Biochemist: The target is a bacterial Dabb family protein: MVYHIVMWNFLDSMTEEEKKSAGSRIKEELMAVKEQVKGAISIEVILSPLSSSNMEMALMSSFENEKALKQYQEHPAHLKAADYIRKVTCSRACMDYEI

The starting antibody Fv, with each chain numbered sequentially, is: VH: EVQLLESGGGLVQPGGSLRLSCAASGFTFDIIYMAWVRQAPGKGLEWVSRILLAVDFSHYADSVKGRFTISRDNSKNTLYLQMNSLRAEDTAVYYCAGRVRDLDDDDPRGLGNILDHWGQGTLVTVSS VL: DIQMTQSPSSLSASVGDRVTITCRASQSISSYLAWYQQKPGKAPKLLIYKASTLQTGVPSRFSGSGSGTEFSLTISGLQPDDFATYYCQQGYKLPLTFGQGTKVEIK

This is the structural model for those sequences.
Amino acid sequence: MVYHIVMWNFLDSMTEEEKKSAGSRIKEELMAVKEQVKGAISIEVILSPLSSSNMEMALMSSFENEKALKQYQEHPAHLKAADYIRKVTCSRACMDYEI
Amino acid sequence: EVQLLESGGGLVQPGGSLRLSCAASGFTFDIIYMAWVRQAPGKGLEWVSRILLAVDFSHYADSVKGRFTISRDNSKNTLYLQMNSLRAEDTAVYYCAGRVRDLDDDDPRGLGNILDHWGQGTLVTVSS
Amino acid sequence: DIQMTQSPSSLSASVGDRVTITCRASQSISSYLAWYQQKPGKAPKLLIYKASTLQTGVPSRFSGSGSGTEFSLTISGLQPDDFATYYCQQGYKLPLTFGQGTKVEIK
């Protein structure tokens, strides 16, 4: 099983309303890609971090294997979502691991 | 290089309406947000409105809320400012301004709402 | 709203002089401060952002400092091209607000 964890901050020029709107759209788009890719086990977008956090948004996901993760990442719908995410976020950090 | 060009200024009577345009042109840069800033004759700069392009959210100065509307054309990099119920105190040069994400800017933290690109301005005169 | 107060409102100086313009915010804005230069009949030009970072192409005789509520712009070795009006601007929160401007004139 392969785990894919990504964290971001929103641009610091954005208001709280703008962040909420962007986060909801990102969640919707990433969840929609799950329905189009086999081997995606779980996808969860975290938009309400606790106050001890230094990151504002996270993707918590798991896949059957690395091939499934690659198919998810390369899917046209995911590429479109990633392009949108890049426009409203910064400080991207990613960890992929296998158990 | 991004270039901004305003148009649509002119003379209008109090209570009238006017629409300003700002055409953005250039290559290789992503515009993050665009804004209108005005300057009354012999006065300082006053922020009027900003739109965050990716989320299509608009914000306005209290002095123009309910009278001015910022919008954009999705098919072109063109920003509009619809100005209704104009008053003499709206007389100013109106600048289009914005922020462009630099390809070399890996971590834009600490920048906030800066305006790194400016047009040359268009004059709006509200007088009877 | 965050009020920005510049001082002085104007100054006269000679080529080669060192001049300092100050800007005070009514509440902390961390380092979200920009400085703009404006010449008559022209649009403002960004000089400094993040309180102290020079925009690309701005001469090194310009420098900025400060954080929180107190900020300054310094021009070391004033040149003829530097006679202009300077504005500070907080980018911390909407509404964006500017100082009233400081006109730098040749003596």

Structural biologist: All the structures here are computed rather than measured, as is every verdict on whether a mutation strengthens, weakens or preserves binding.

Biochemist: The first variant has heavy H to S at position 59 and R to S at 101. H59 rests on target T15, and R101 hydrogen-bonds to the backbone of target R86 and T89. Gain or loss?

Structural biologist: A predicted loss, with no reliable pose. Serine is probably too short for either job, but the two effects can't be separated.

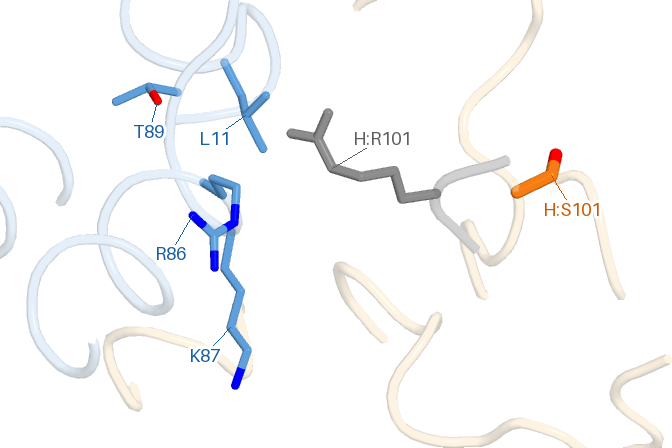
Heavy R to S at 101 near target R86 and T89, with the old side chain gray, the new one orange and target residues blue. The close-ups each come from a single predicted structure, whose polar contacts are dashed; some don't hold up in repeat predictions, and the text doesn't count them.

Biochemist: What is the expected effect of heavy Y to R at 33 with V to I at 55? Y33 lies against target S13, and V55 against target E18 and A22.

Structural biologist: Binding is expected to fall sharply, and the placement becomes uncertain. Arginine may be a poor substitute for a flat ring, or isoleucine may crowd the target helix.

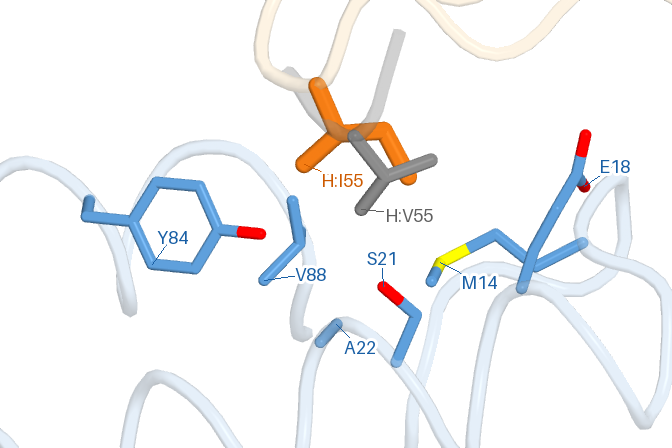
Heavy V to I at 55, near target E18, S21 and A22.

Biochemist: Would heavy F to L at 57 with G to P at 110 hurt the grip? F57 covers target E17, E18 and S21, and the G110 backbone hydrogen-bonds to target D12.

Structural biologist: No, predicted binding holds about steady. L57 keeps E17 and E18, while P110, lacking an amide hydrogen, just leans on D12. Heavy R101 loses target T89, but new polar contacts with target Y84 and R86 may compensate. The parent stays.

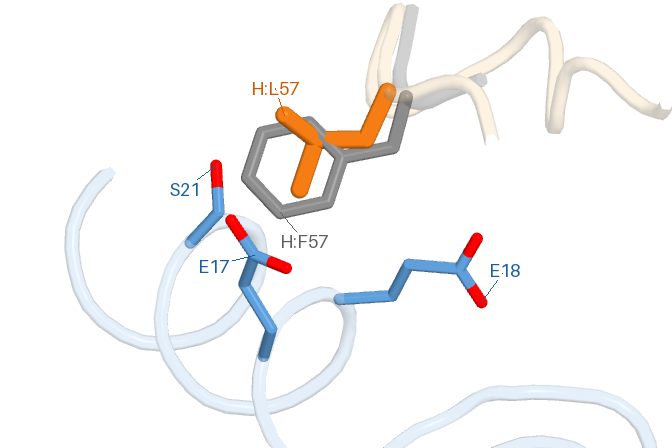
Heavy F to L at 57, beside target E17, E18 and S21.

Biochemist: What happens with heavy F to Q at that same position 57, plus G to Y at 112, whose backbone also bonds to target D12?

Structural biologist: Modelled binding drops a long way, with no dependable pose. Position 57 may need a hydrophobic side chain, or tyrosine may not fit where glycine approaches D12.

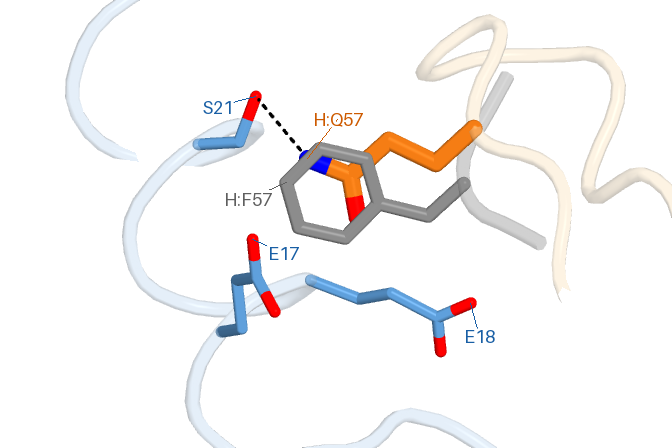
Heavy F to Q at 57, with target E17, E18 and S21.

Biochemist: Is heavy D to N at 107 with P to Y at 108 a gain or a loss? D107 has no lasting target contact, and P108 sits on target C90.

Structural biologist: Seemingly neither; the prediction is a wash, so we keep the parent. N107 remains unengaged, Y108 only grazes target D12 and C90, and the heavy A54 backbone gains a bond to target Y84. The large ring appears to add little.

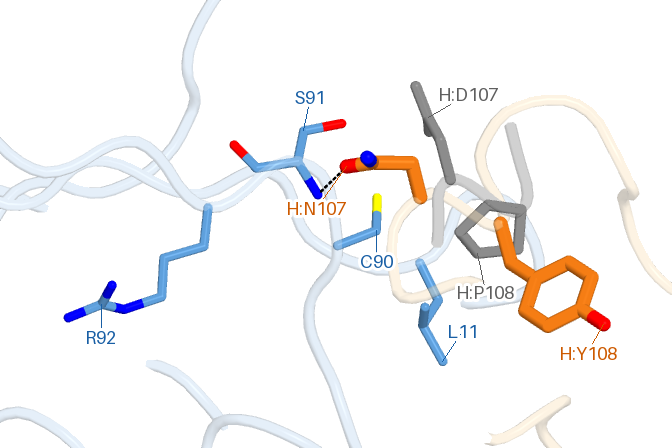
Heavy D to N at 107 and P to Y at 108, near target L11, C90 and S91.

Biochemist: What should I expect from heavy R to K at 101 and G to K at 112? The originals bond to the target's R86 and T89 backbone and to its D12, respectively.

Structural biologist: Weaker predicted binding. Both lysines preserve those bonds, but K112 now presses on D12, light Y32 loses its hold on that residue, and heavy N113 loses its bond to target S13. I suspect a side chain at 112 displaces its neighbours, though it isn't tested alone.

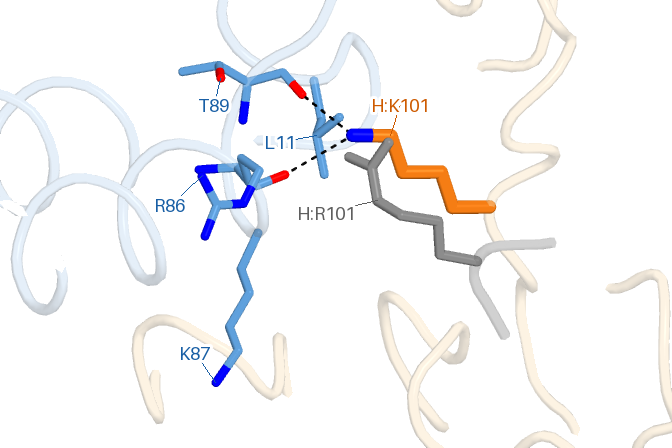
Heavy R to K at 101, beside target R86 and T89.

Biochemist: Heavy R50 forms a salt bridge with target E18 and a hydrogen bond to the target S13 backbone. Would R to H at 50 hurt?

Structural biologist: Yes, it is predicted to weaken binding severely, leaving no trustworthy pose. Histidine is shorter and mostly neutral, so it probably cannot tie those two sites together.

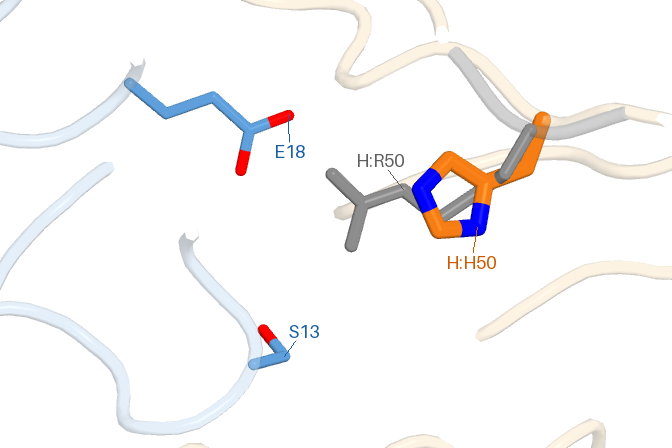
Heavy R to H at 50, overlaid on the parent's pose, with target S13 and E18.

Biochemist: Light L94, in CDR-L3, nestles against target T15. What happens with L to T at 94?

Structural biologist: Computed binding goes far down, and the pose is again unresolved. A smaller, more polar residue may cover T15 poorly, though that one contact hardly explains so large an effect.

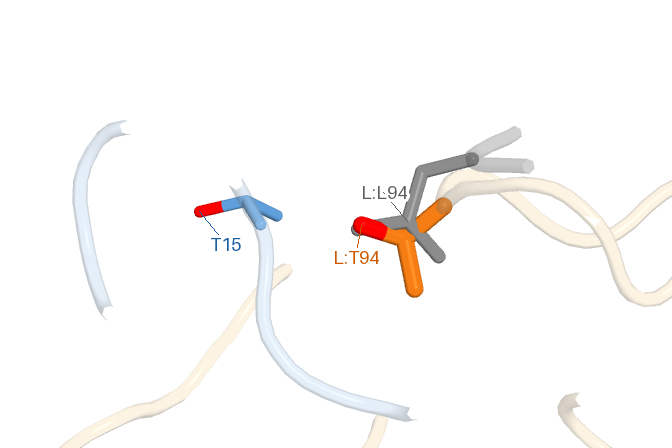
Light L to T at 94, next to target T15.

Biochemist: Heavy F29, in CDR-H1, makes no stable contact with the target. Is F to D at 29 a gain or a loss?

Structural biologist: A predicted gain, and this becomes the parent. D29 makes no stable contact either, so the contacts offer no explanation. Phenylalanine here usually tucks under the loop, so the loop might settle differently without it.

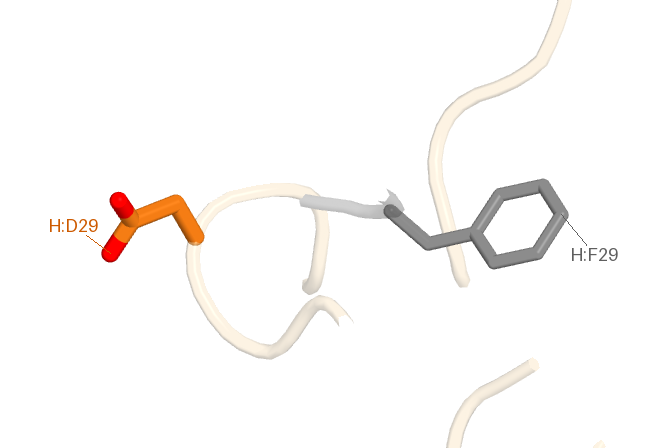
Heavy F to D at 29, with the earlier binder overlaid on the new pose and no target residue near enough to draw.

Biochemist: What is expected of heavy L to G at 52 with A to V at 54? L52 contacts target M14 and E18, while A54 just brushes target R25, Y84, K87 and V88.

Structural biologist: Much weaker binding is expected. V54 settles against Y84, K87 and V88, but G52 loses its contacts and heavy P108 leaves target C90. The extra packing plausibly cannot make up for a gap at 52.

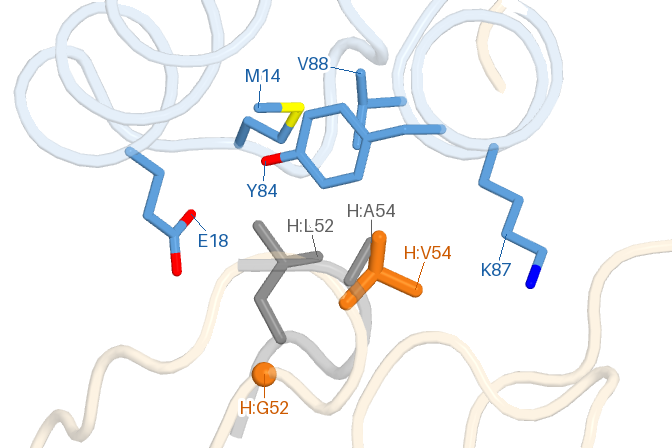
Heavy L to G at 52 and A to V at 54, with target M14, E18, Y84, K87 and V88.

Biochemist: Would heavy L to V at 52 with L to R at 111 hurt? Again L52 touches target M14 and E18, and L111 skims target D12.

Structural biologist: Yes, the model has binding weakening. V52 retains only E18. The R111 backbone bonds to D12, and heavy V55 closes on target E18 and A22, to no net benefit. Valine may fill the site poorly, but the arginine could also be responsible.

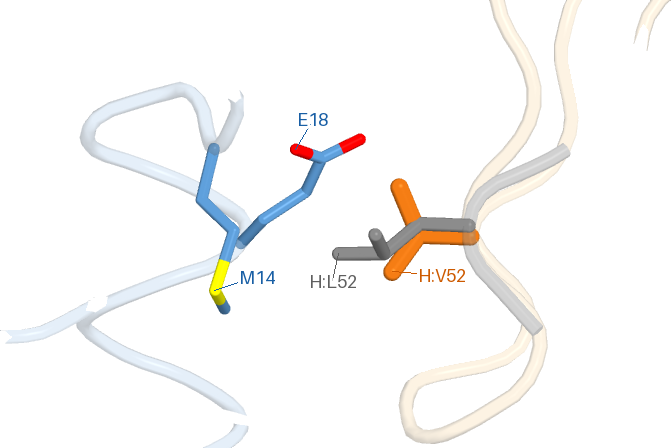
Heavy L to V at 52, beside target M14 and E18.

Biochemist: What happens with heavy A to Y at 54 and V to L at 55? In this parent both touch the target only lightly, around its Y84 and V88, with V55 also near its E18 and A22.

Structural biologist: Predicted binding falls steeply. Y54 lies against target Y84 and K87 and makes a backbone hydrogen bond to target R25, while L55 meets E18. Enlarging both residues may push the CDR-H2 tip out of its best position.

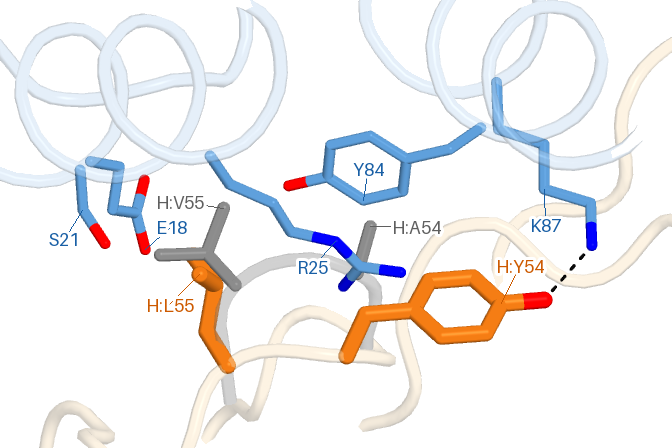
Heavy A to Y at 54 and V to L at 55, with the earlier binder overlaid on the new pose, near target E18, R25, Y84 and K87.

Biochemist: Take heavy F to I at 57 with L to P at 103. F57 now rests on target E17 and E18, and L103 has no persistent contact. Gain or loss?

Structural biologist: A gain, by prediction, and it is our new parent. I57 keeps both contacts, P103 stays unengaged, and heavy V55 packs against target E18, S21 and A22, although heavy R101 loses target T89. Isoleucine may let CDR-H2 sit closer, or proline may stiffen CDR-H3.

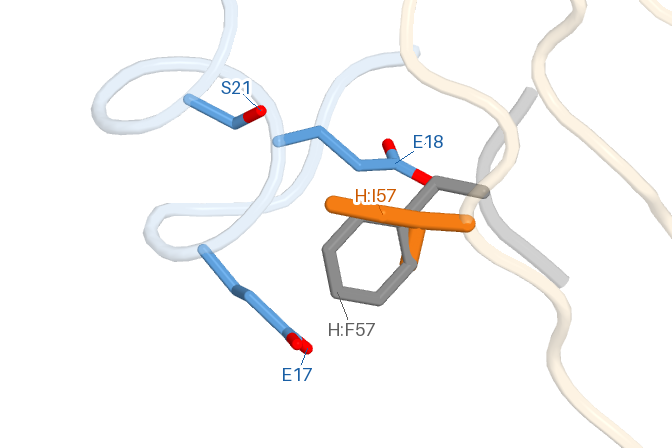
Heavy F to I at 57, with target E17, E18 and S21.

Biochemist: What is the expected effect of heavy A to P at 54 with R to E at 99? A54 now touches target Y84 and bonds to it through its backbone; R99 has no firm contact.

Structural biologist: It is expected to diminish binding. P54 holds Y84 and adds target V88, E99 grazes target S13, and light L94 regains target T15. But heavy Y33 loses S13, heavy V55 loses target S21, and heavy G112 loses its bond to target D12. Reversing a charge near that acidic loop may unsettle it.

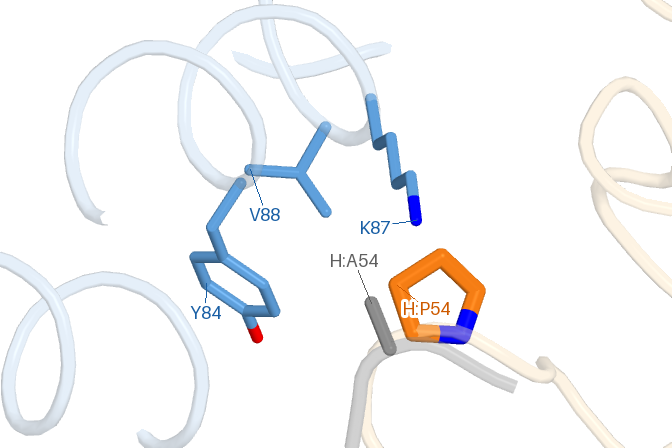
Heavy A to P at 54, near target Y84, K87 and V88.

Biochemist: Would heavy Y to F at 33 with L to N at 52 hurt the grip? Y33 lies on target S13, and L52 on target M14 and E18.

Structural biologist: No, it is predicted to improve it, and both mutations carry forward. F33 still covers S13, so the hydroxyl looks dispensable. N52 gives up M14 but both packs against E18 and hydrogen-bonds to it, which glycine and valine side chains cannot do. That bond is a plausible reason, though neither mutation is isolated.

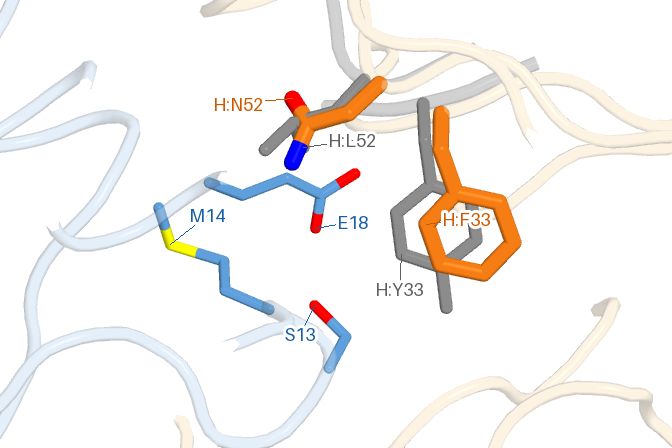
Heavy Y to F at 33 and L to N at 52, with target S13, M14 and E18.

Biochemist: What happens with heavy P to Q at 108 and N to Q at 113? P108 touches target C90, and N113 contacts target S13 and bonds to its backbone.

Structural biologist: Computed binding goes down. Q108 shifts to target L11, and Q113 touches S13 without the bond. Heavy R101 recovers target T89, but heavy A54 packing on target Y84 goes, as does a heavy D107 bond to the target S91 backbone. Glutamine may be too long for the bond at 113.

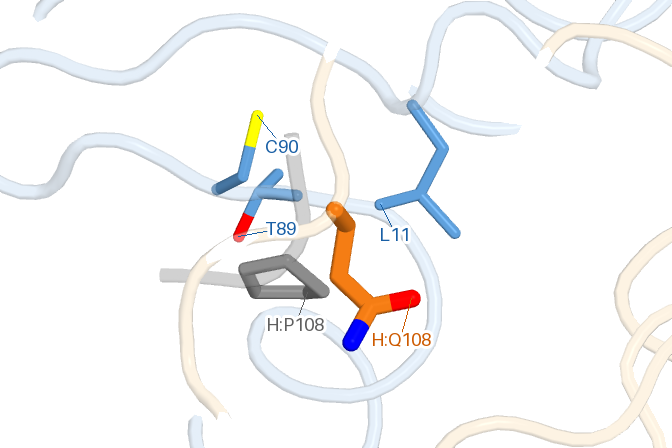
Heavy P to Q at 108, near target L11, T89 and C90.

Biochemist: And heavy P to A at 108 alone, changing that same contact with target C90: gain or loss?

Structural biologist: About even in the prediction, so the parent stands. A108 only brushes target L11 and C90. Heavy D107 loses its bond to the target S91 backbone, while heavy R101 bonds to target R86 and T89. Proline seems dispensable, which points toward 113 for the previous loss.

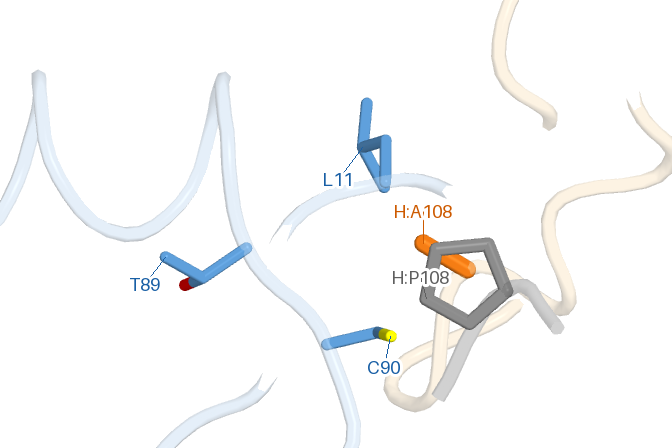
Heavy P to A at 108, with target L11, T89 and C90.

Biochemist: What do you expect from heavy R to S at 50 with I to V at 57? R50 links target S13 and E18, and I57 rests on target E17 and E18.

Structural biologist: A large predicted loss. V57 keeps its contacts, but S50 makes no steady ones, and packing on target L11, S21 and Y84 disappears. Given the histidine result, losing the arginine is the likelier cause.

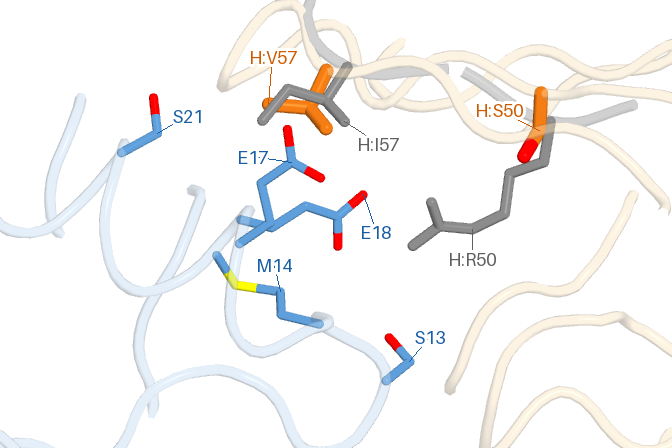
Heavy R to S at 50 and I to V at 57, near target S13, E17 and E18.

Biochemist: Which design is best overall?

Structural biologist: The one with heavy F to D at 29, Y to F at 33, L to N at 52, F to I at 57 and L to P at 103. It has a confidently modelled interface and is predicted to bind far better than the start: VH: EVQLLESGGGLVQPGGSLRLSCAASGFTDDIIFMAWVRQAPGKGLEWVSRINLAVDISHYADSVKGRFTISRDNSKNTLYLQMNSLRAEDTAVYYCAGRVRDPDDDDPRGLGNILDHWGQGTLVTVSS VL: DIQMTQSPSSLSASVGDRVTITCRASQSISSYLAWYQQKPGKAPKLLIYKASTLQTGVPSRFSGSGSGTEFSLTISGLQPDDFATYYCQQGYKLPLTFGQGTKVEIK

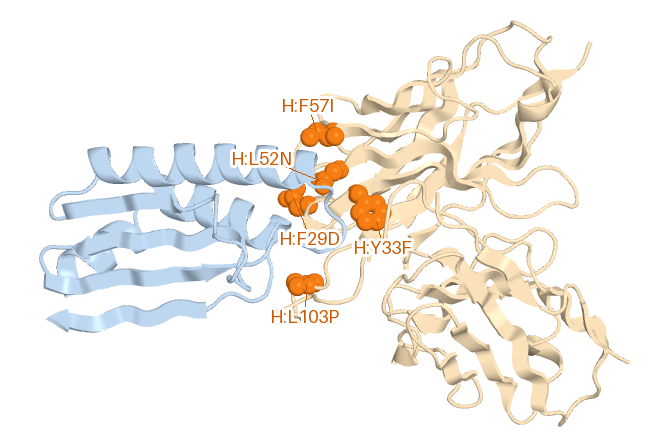
The final complex, with the target pale blue, the binder pale orange and side chains changed from the start as orange spheres.

Biochemist: So what does this target want from a binder?

Structural biologist: The predictions favor a hold on the target's L11 to T15 loop and the adjoining helix. Heavy R50 bridges target S13 and E18, with a hydrogen-bonding asparagine at heavy 52 also engaging E18. Target S13 suits an aromatic ring at heavy 33 and asparagine at heavy 113. Target D12 is held by light Y32 and the backbones of heavy G110 and G112.

They also favor compact hydrophobic residues at heavy 54, 55 and 57, against target Y84 and the E17 to A22 stretch, and aspartate at heavy 29 for reasons the contacts don't reveal. Heavy 108 is fairly tolerant. Avoid shortening heavy R50 or putting threonine at light 94. On the weaker evidence of paired mutations, also avoid bulk at heavy 54, 55 and 112, glycine or valine at heavy 52, and glutamate at heavy 99.